Q: This site on a Balneolaceae cytidine deaminase mixes aromatic and aliphatic side chains with polar groups and exposed backbone. How can a 79-residue minibinder cover the greasy parts while satisfying the hydrogen-bonding ones?

Target: MKKQNVISEQSYSPYSERGEFCYVEGRSGTLYPGVRVENISFPLSISAVQAAVCSCLANMDQPRKIYQTGNRSELLAYWIDEFNLELRDEIPDQSNIYNPLFPFPQHPEKELERLCKQAVTIHSDFPVSALLYSEKGCIHGVNVEVGAWSLGLCAERVALSRAMASGIRQFSHIHVAAPKSEFCSPCGACRQVLNELMPKSMIYLHHNKNSLTKHFVEHLLPNGFTSGALKNR

Starting binder: MSEKERKLKIAEKMKEKVEERLGIDLSNVEILGLVPYGNFYFLIVKNKKGRYFVIIWDVSTDEIEISEISKNEALLYLQ

Structure prediction before any mutation:
């Protein structure tokens, strides 16, 4: 019982000051935790249910139940209807919690390639994978698309939301690959979220032909010198 | 008063500010959600024609604005 309350403290909600958490149970019986992760650009905020459902789907599992007490997204009904979830207003028994931490891969490029097979790209057929590095281990992300296009999460945000739900806040770097693109480039939403949560970290972009570039996360957003480097006028 | 009642009061106040300052009739809109966020309130509404709008009130400057948004954009605000 007492262990369930630790995740409620893992919300990143500095702007609304309303913490939010839930657990999604997959058909495997695994529980996928989710917490609210806000962004200074409000529409880029991640709801607890969005994070948990996307984590479940990214693990090739099928969401079937949601356990949520306390604050809830205005869109909880959408997630319930889209995935036919059974809602339980209680904290679940947590003996089978998804552990997002993996060993650091010896070959990040190969791990990214394998991870792309887990992407849920029902609209785009454009898989993206991410490896988020922390001192405690490596967190996986793949992009997850759902029926309402705007409510999906990019690979970077899946990895970050998984990390946040586990209380992991310190990240050294992130690797990203998009094998169907000649040049891997994070979308604007991912750039904003990365800048808020890991601004002093590095991002490694895996392009085709085993080409790799590295950048400071804070240089991905448009500004005087960064805009010149990313978009020549 | 309850949080729900407080949110409703704030939502009605924001509708009044838009009507008075911008001349836009909001008497028949459906309120989809109200979200406090930093110094802002975001009010999401839908009119009878199925069009979606976001009303943004900056309480620090007392500035208010309304913009039409797509259904997909409205979903992002309602998270």
């Amino acid at each position: 019982m007492k262990k369930q309350n630790v995740i409620s403290e893992q919300s990143y909600s500095p702007y609304s000051e309303r913490g939010e958490f839930c657990y999604v149970e997959g058909r495997s019986g695994t529980l996928y935790p989710g917490v609210r992760v806000e962004n200074i650009s409000f529409p880029l905020s991640i709801s607890a249910v969005q994070a948990a459902v996307c984590s479940c789907l990214a693990n090739m599992d099928q969401p079937r139940k949601i356990y949520q007490t306390g604050n809830r997204s205005e869109l909880l009904a959408y997630w319930i209807d889209e995935f036919n979830l059974e809602l339980r207003d209680e904290i679940p028994d947590q003996s089978n919690i998804y552990n997002p931490l993996f060993p650091f891969p010896q070959h990040p490029e190969k791990e990214l390639e394998r991870l792309c097979k887990q992407a849920v790209t029902i609209h785009s057929d454009f898989p993206v994978s991410a490896l988020l590095y922390s001192e405690k281990g490596c967190i996986h992300g793949v992009n997850v698309e759902v029926g309402a296009w705007s409510l999906g999460l990019c690979a970077e945000r899946v990895a970050l939301s998984r990390a946040m739900a586990s209380g992991i806040r310190q990240f050294s770097h992130i690797h990203v690959a998009a094998p169907k693109s000649e040049f891997c480039s994070p979308c604007g939403a991912c750039r904003q979220v990365l800048n808020e949560l890991m601004p002093k970290s590095m991002i490694y972009l895996h392009h085709n032909k085993n080409s790799l570039t590295k950048h400071f996360v804070e240089h991905l957003l448009p500004n005087g010198f960064t805009s010149g480097a990313l978009k020549n006028r | 008063m309850s949080e729900k009642e407080r949110k409703l009061k704030i939502a009605e106040k924001m509708k009044e500010k838009v009507e008075e300052r911008l001349g836009i009739d909001l008497s028949n809109v459906e309120i989809l959600g109200l979200v406090p966020y930093g110094n802002f309130y975001f009010l999401i509404v839908k009119n009878k024609k199925g069009r979606y709008f976001v009303i943004i009130w900056d309480v620090s400057t007392d500035e208010i604005e309304i913009s039409e948004i797509s259904k997909n954009e409205a979903l992002l605000y309602l998270q």

A: Each step tests substitutions in the binder against the template, the best design so far. All structures and outcomes here are model predictions, plausible but unconfirmed by experiment.

Q: Y77, in the binder's second helix, rests against target F42 and P43. Suppose Y77L were present. Would the design become a poorer binder?

A: Yes, a poorer one, by prediction. The variant has no reliable placement on the target. Leucine is hydrophobic, but probably cannot replace a broad ring against phenylalanine and proline. The template stays.

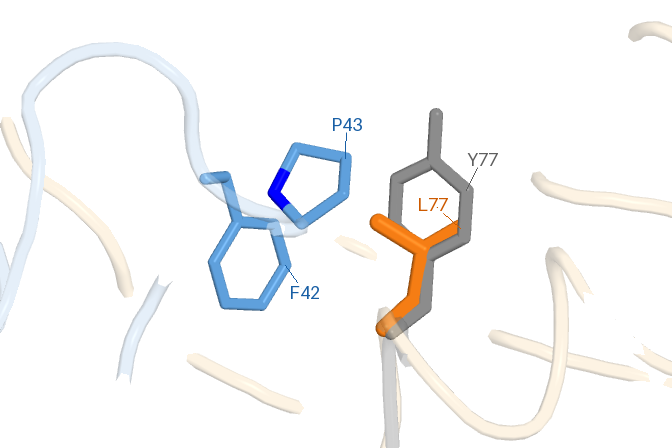
Y77L beside target F42 and P43, with the old side chain gray, the new one orange and target residues blue. Dashes in these pictures mark polar contacts in a single prediction; a bond that most other predictions lack is treated as absent in the text.

Q: Binder E3, in the first helix, forms a salt bridge with target R18, while binder L75, in the second, touches target L75 and L151. What is the expected affinity change for E3D with L75F?

A: A decrease, with no dependable binding arrangement, so neither is kept. Aspartate may fall short of the arginine, or phenylalanine may crowd the leucines; the pairing leaves the cause open.

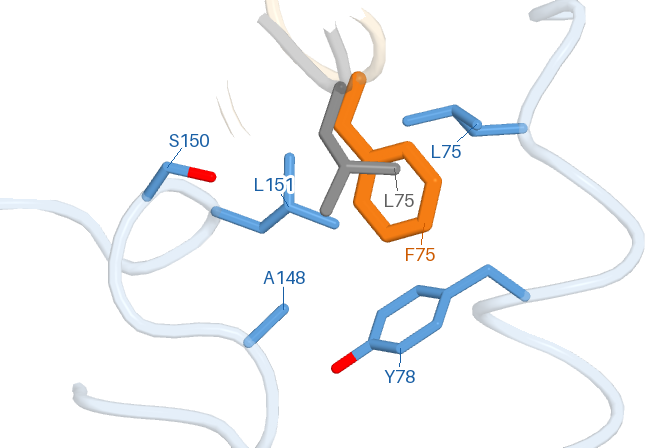
L75F among target L75, Y78, A148, S150 and L151.

Q: V35, on the binder's first strand, touches target F42. N72, in its second helix, lies against target S150 and shares a backbone hydrogen bond with it. Could V35N with N72H give a tighter hold?

A: Yes, a tighter predicted hold, and both enter the template. N35 still touches target F42, and H72 keeps the backbone bond. Binder K7 is also no longer close to target R18, which may ease repulsion between positive charges. Neither substitution can be credited alone.

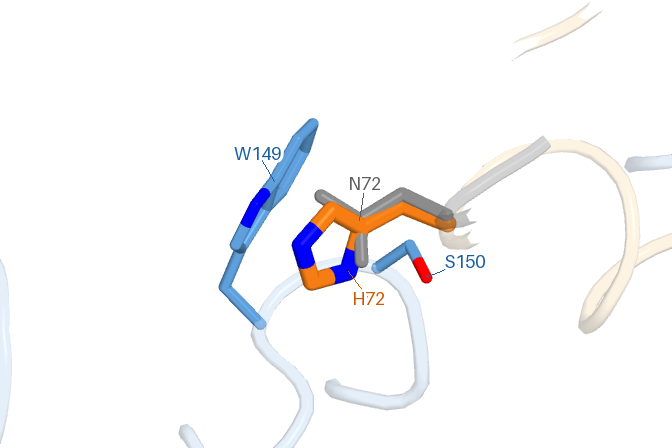
N72H beside target W149 and S150.

Q: Y37, on the binder's first strand, nestles against target Y15, E38 and F42, and hydrogen-bonds to target S45 and the N39 backbone. Is Y37K likely to strengthen binding?

A: No, it probably weakens it greatly, and the model cannot place the variant with confidence. Lysine might seem to suit target E38, but a flexible, charged chain is presumably a poor replacement for a ring among aromatic neighbours. Y37 stays.

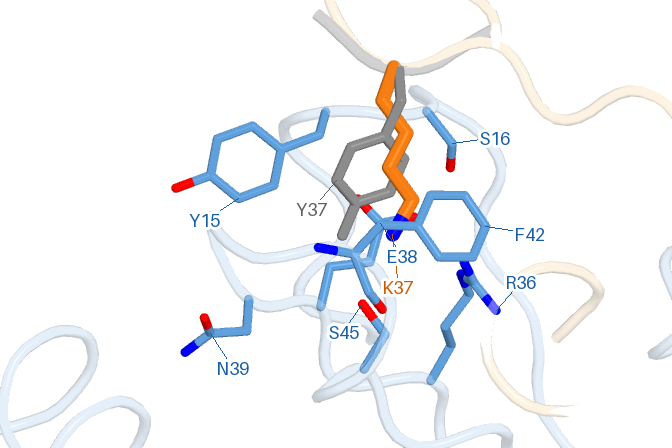
Y37K laid onto the earlier design's pose, near target Y15, E38, N39, F42 and S45.

Q: With Y37I, at that same contact with target Y15 and F42, does the binder still hold on as well as before?

A: No, it is predicted to hold on far less well, with no settled position. Hydrophobicity alone seems insufficient, since isoleucine has neither a flat face nor a hydrogen-bonding side chain. The template is unchanged.

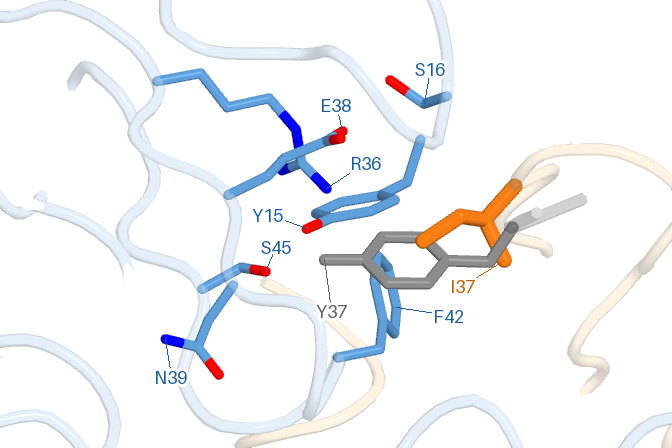
Y37I near target Y15, E38, N39, F42 and S45.

Q: The binder's terminal Q79 hydrogen-bonds to target S47, Q50 and W79, makes a backbone bond with target R36, and touches target S47, L75 and L151. Suppose Q79H were present. Would binding suffer?

A: Yes, severely, according to the prediction, which finds no convincing arrangement. A rigid ring may be unable to match the amide's hydrogen-bond geometry in this polar niche. The substitution is dropped.

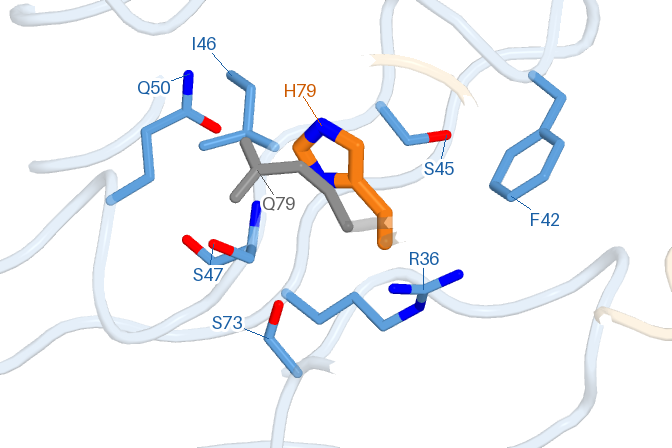
Q79H near target R36, S45, S47, Q50 and S73.

Q: L76, in the binder's second helix, sits against target P43 and S150. What is the expected affinity change for L76A?

A: A large decrease. Alanine still touches target P43 but loses S150, and the binder shifts on the target. Leucine's bulk probably spans the two and helps seat the helix, so it stays.

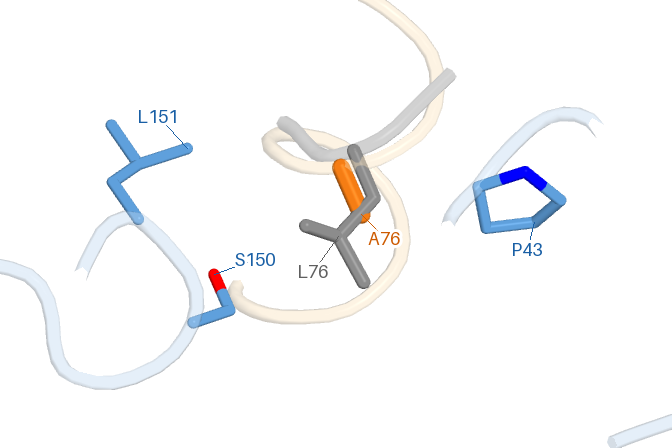
L76A beside target P43, S150 and L151.

Q: Back at binder Q79, with its bonds to target S47, Q50 and W79, could Q79N give a tighter hold?

A: Yes, the computed hold is tighter, and N79 joins the template. It keeps the bonds to target S47 and Q50 and the L151 contact, loses W79, and trades the backbone bond with R36 for one with S73. Elsewhere, binder E63 gains a salt bridge with target R233, while binder K7 returns near target R18. The shorter amide may fit the niche more comfortably.

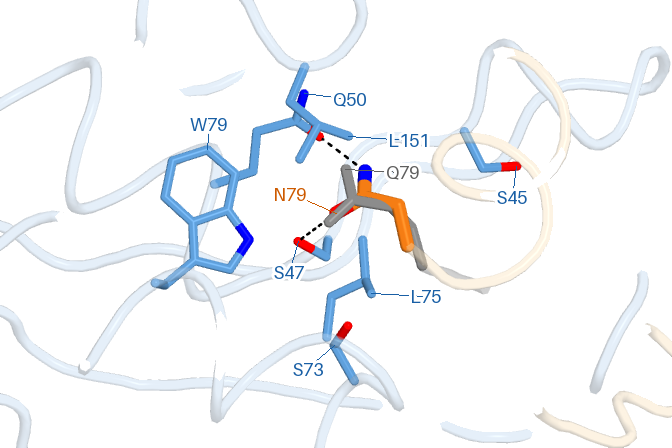
Q79N among target S47, Q50, S73, W79 and L151.

Q: Binder Y37 still lies against target Y15, E38 and F42, while E65, on the binder's fourth strand, only grazes target R233. Is Y37K with E65Y likely to strengthen binding?

A: No, it probably weakens it greatly, leaving the binder's placement uncertain. Y37K did much the same alone, so losing the ring could explain this, and little is learned about E65Y. Neither is kept.

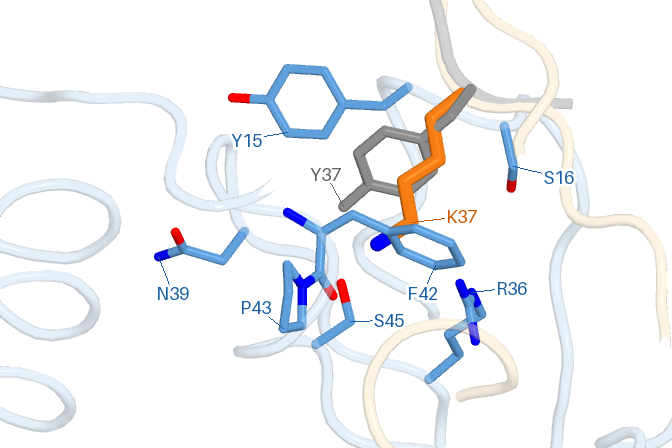
Y37K laid onto the earlier design's pose, near target Y15, N39, F42 and S45.

Q: With Y37H, replacing the tyrosine that bonds to target S45 and the N39 backbone, does the binder hold on as well as before?

A: Yes, and even better in the model, so H37 enters the template. It still touches target Y15 and F42, gives up E38 and S45, and bonds to the target backbone at N39 and I40. Binder L34 and N79 gain backbone bonds with target E74 and R36 respectively, although the E63 salt bridge and binder Y77's contact with target F42 disappear. Unlike lysine or isoleucine, histidine keeps a flat ring with polar atoms, which appears to be what this spot needs.

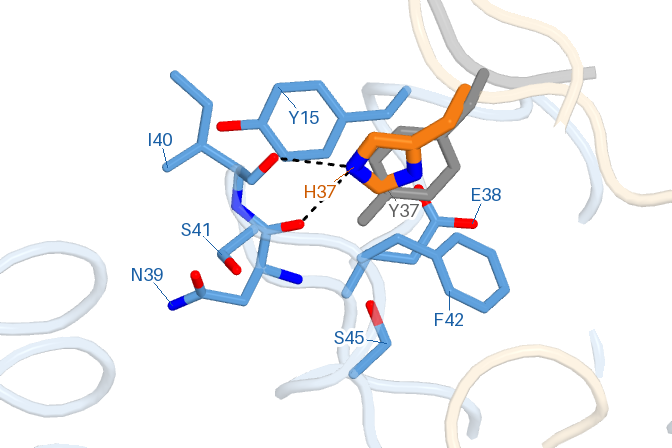
Y37H among target Y15, N39, I40, F42 and S45.

Q: L34, on the binder's first strand, makes that backbone bond with target E74, and binder H72 makes one with target S150. Suppose L34M and H72Q were present. Would the design become a poorer binder?

A: Yes, a poorer one is predicted, and both are discarded. M34 keeps its bond, while Q72 touches target A148 and S150 and adds hydrogen bonds to S150 and the W149 backbone. Binder Y77 regains target F42, and binder N79 loses target R36. These contacts do not clearly explain the decline, and extra hydrogen bonds need not mean a better design.

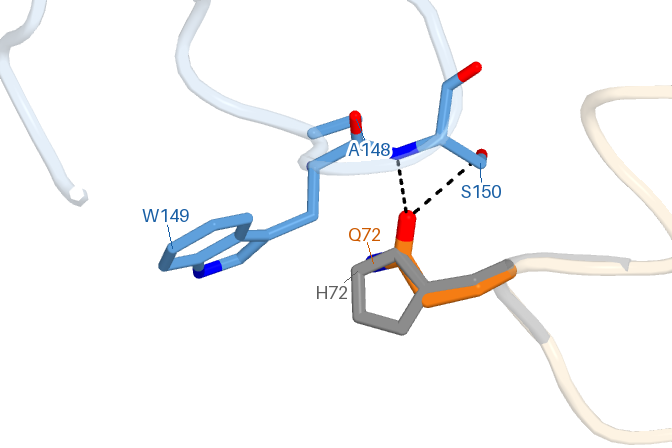
H72Q beside target A148, W149 and S150.

Q: K9, in the binder's first helix, and V54, on its third strand, make no lasting contact with the target. What is the expected affinity change for K9A with V54L?

A: An increase, and both join the template. Neither new residue makes steady contact either, though binder Y77 recovers its contact with target F42. Alanine favors helices and leucine could alter internal packing, so the effect may come through the binder's fold, but that is conjecture.

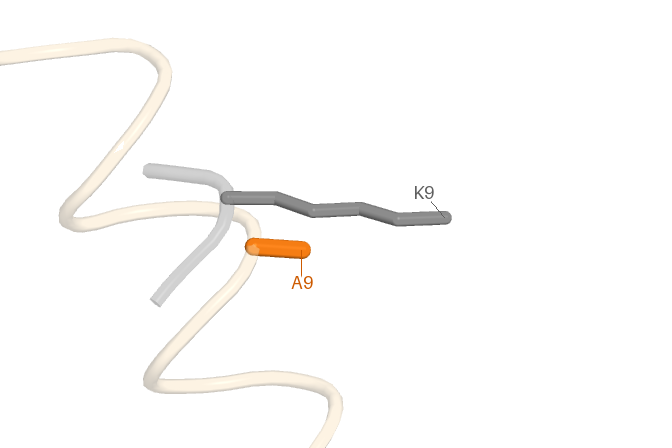
K9A, with no target residue close enough to be drawn.

Q: Binder H72 now leans on and hydrogen-bonds to target W149, keeping its backbone bond with target S150. Binder L75 still meets target L75 and L151. Could H72Q with L75F give a tighter hold?

A: No, a much looser predicted hold, with no trustworthy placement. Removing the ring beside the tryptophan and enlarging the leucine could each contribute. The template stands.

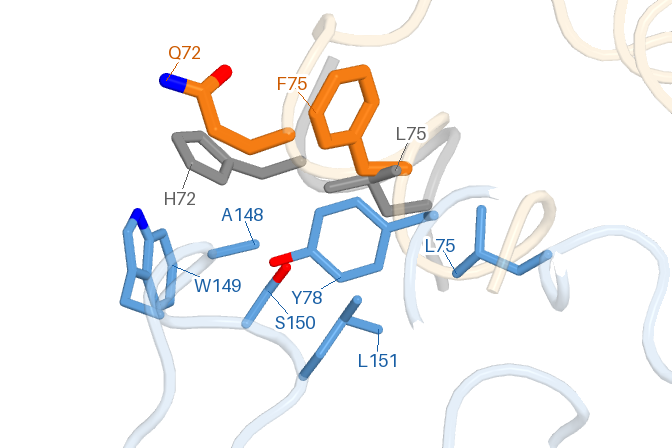
H72Q and L75F laid onto the earlier design's pose, near target L75, W149, S150 and L151.

Q: K13, in the binder's first helix, has no steady target contact, and binder L75 sits against the same target leucines. Is K13L with L75F likely to strengthen binding?

A: No, it probably weakens it, and neither is kept. L13 makes no steady contact, while F75 touches target L75 and L151 and also reaches Y78 and A148. The wider contact does not explain the loss. Every variant carrying L75F has fared worse, which casts suspicion on its bulk, but it has always had a companion substitution.

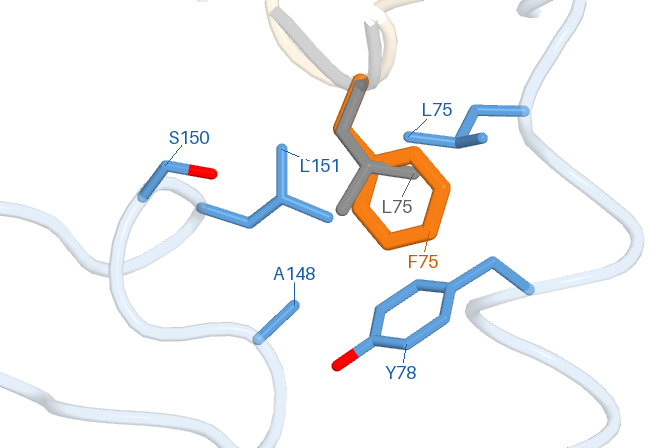
L75F among target L75, Y78, A148 and L151.

Q: With H72Q alone, replacing the histidine that meets target W149 and S150, does the binder hold on as well as before?

A: No, the modelled hold is far weaker, and the binder has no dependable position. This isolates the substitution and fits both earlier declines involving it. Histidine's ring probably suits the tryptophan better than a flexible amide does, so H72 stays.

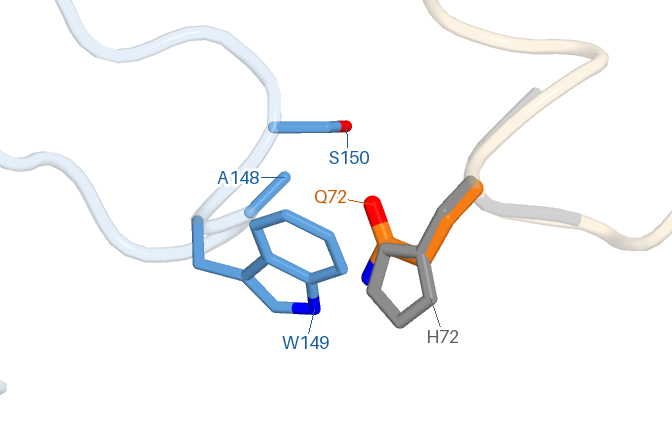
H72Q laid onto the earlier design's pose, beside target A148, W149 and S150.

Q: Which design comes out best overall?

A: The template carrying K9A, V35N, Y37H, V54L, N72H and Q79N. It is predicted to be far better than the start, with a confidently modelled interface.

Final binder: MSEKERKLAIAEKMKEKVEERLGIDLSNVEILGLNPHGNFYFLIVKNKKGRYFLIIWDVSTDEIEISEISKHEALLYLN

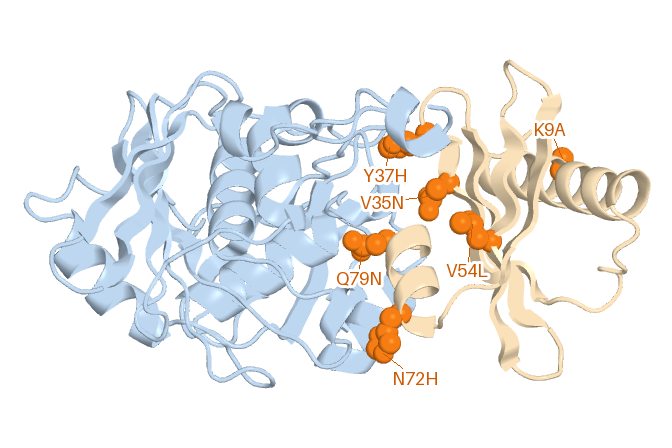
The final complex, with the target pale blue, the binder pale orange and the side chains that differ from the start as orange spheres.

Q: What does this target want from a binder?

A: The predictions favor a polar aromatic ring at binder position 37, with histidine ahead of tyrosine, to meet target Y15 and F42 and the nearby backbone. They favor histidine at 72 beside target W149, leucine at 76 across target P43 and S150, tyrosine at 77 against target F42 and P43, and a short amide at 79 for target S47 and Q50. Leucine at 75, against target L75 and L151, is the safer choice on less direct evidence.

They disfavor lysine or isoleucine at binder position 37, glutamine at 72, alanine at 76, leucine at 77 and histidine at 79. Matching shape and hydrogen-bond geometry appears to matter more than adding contacts.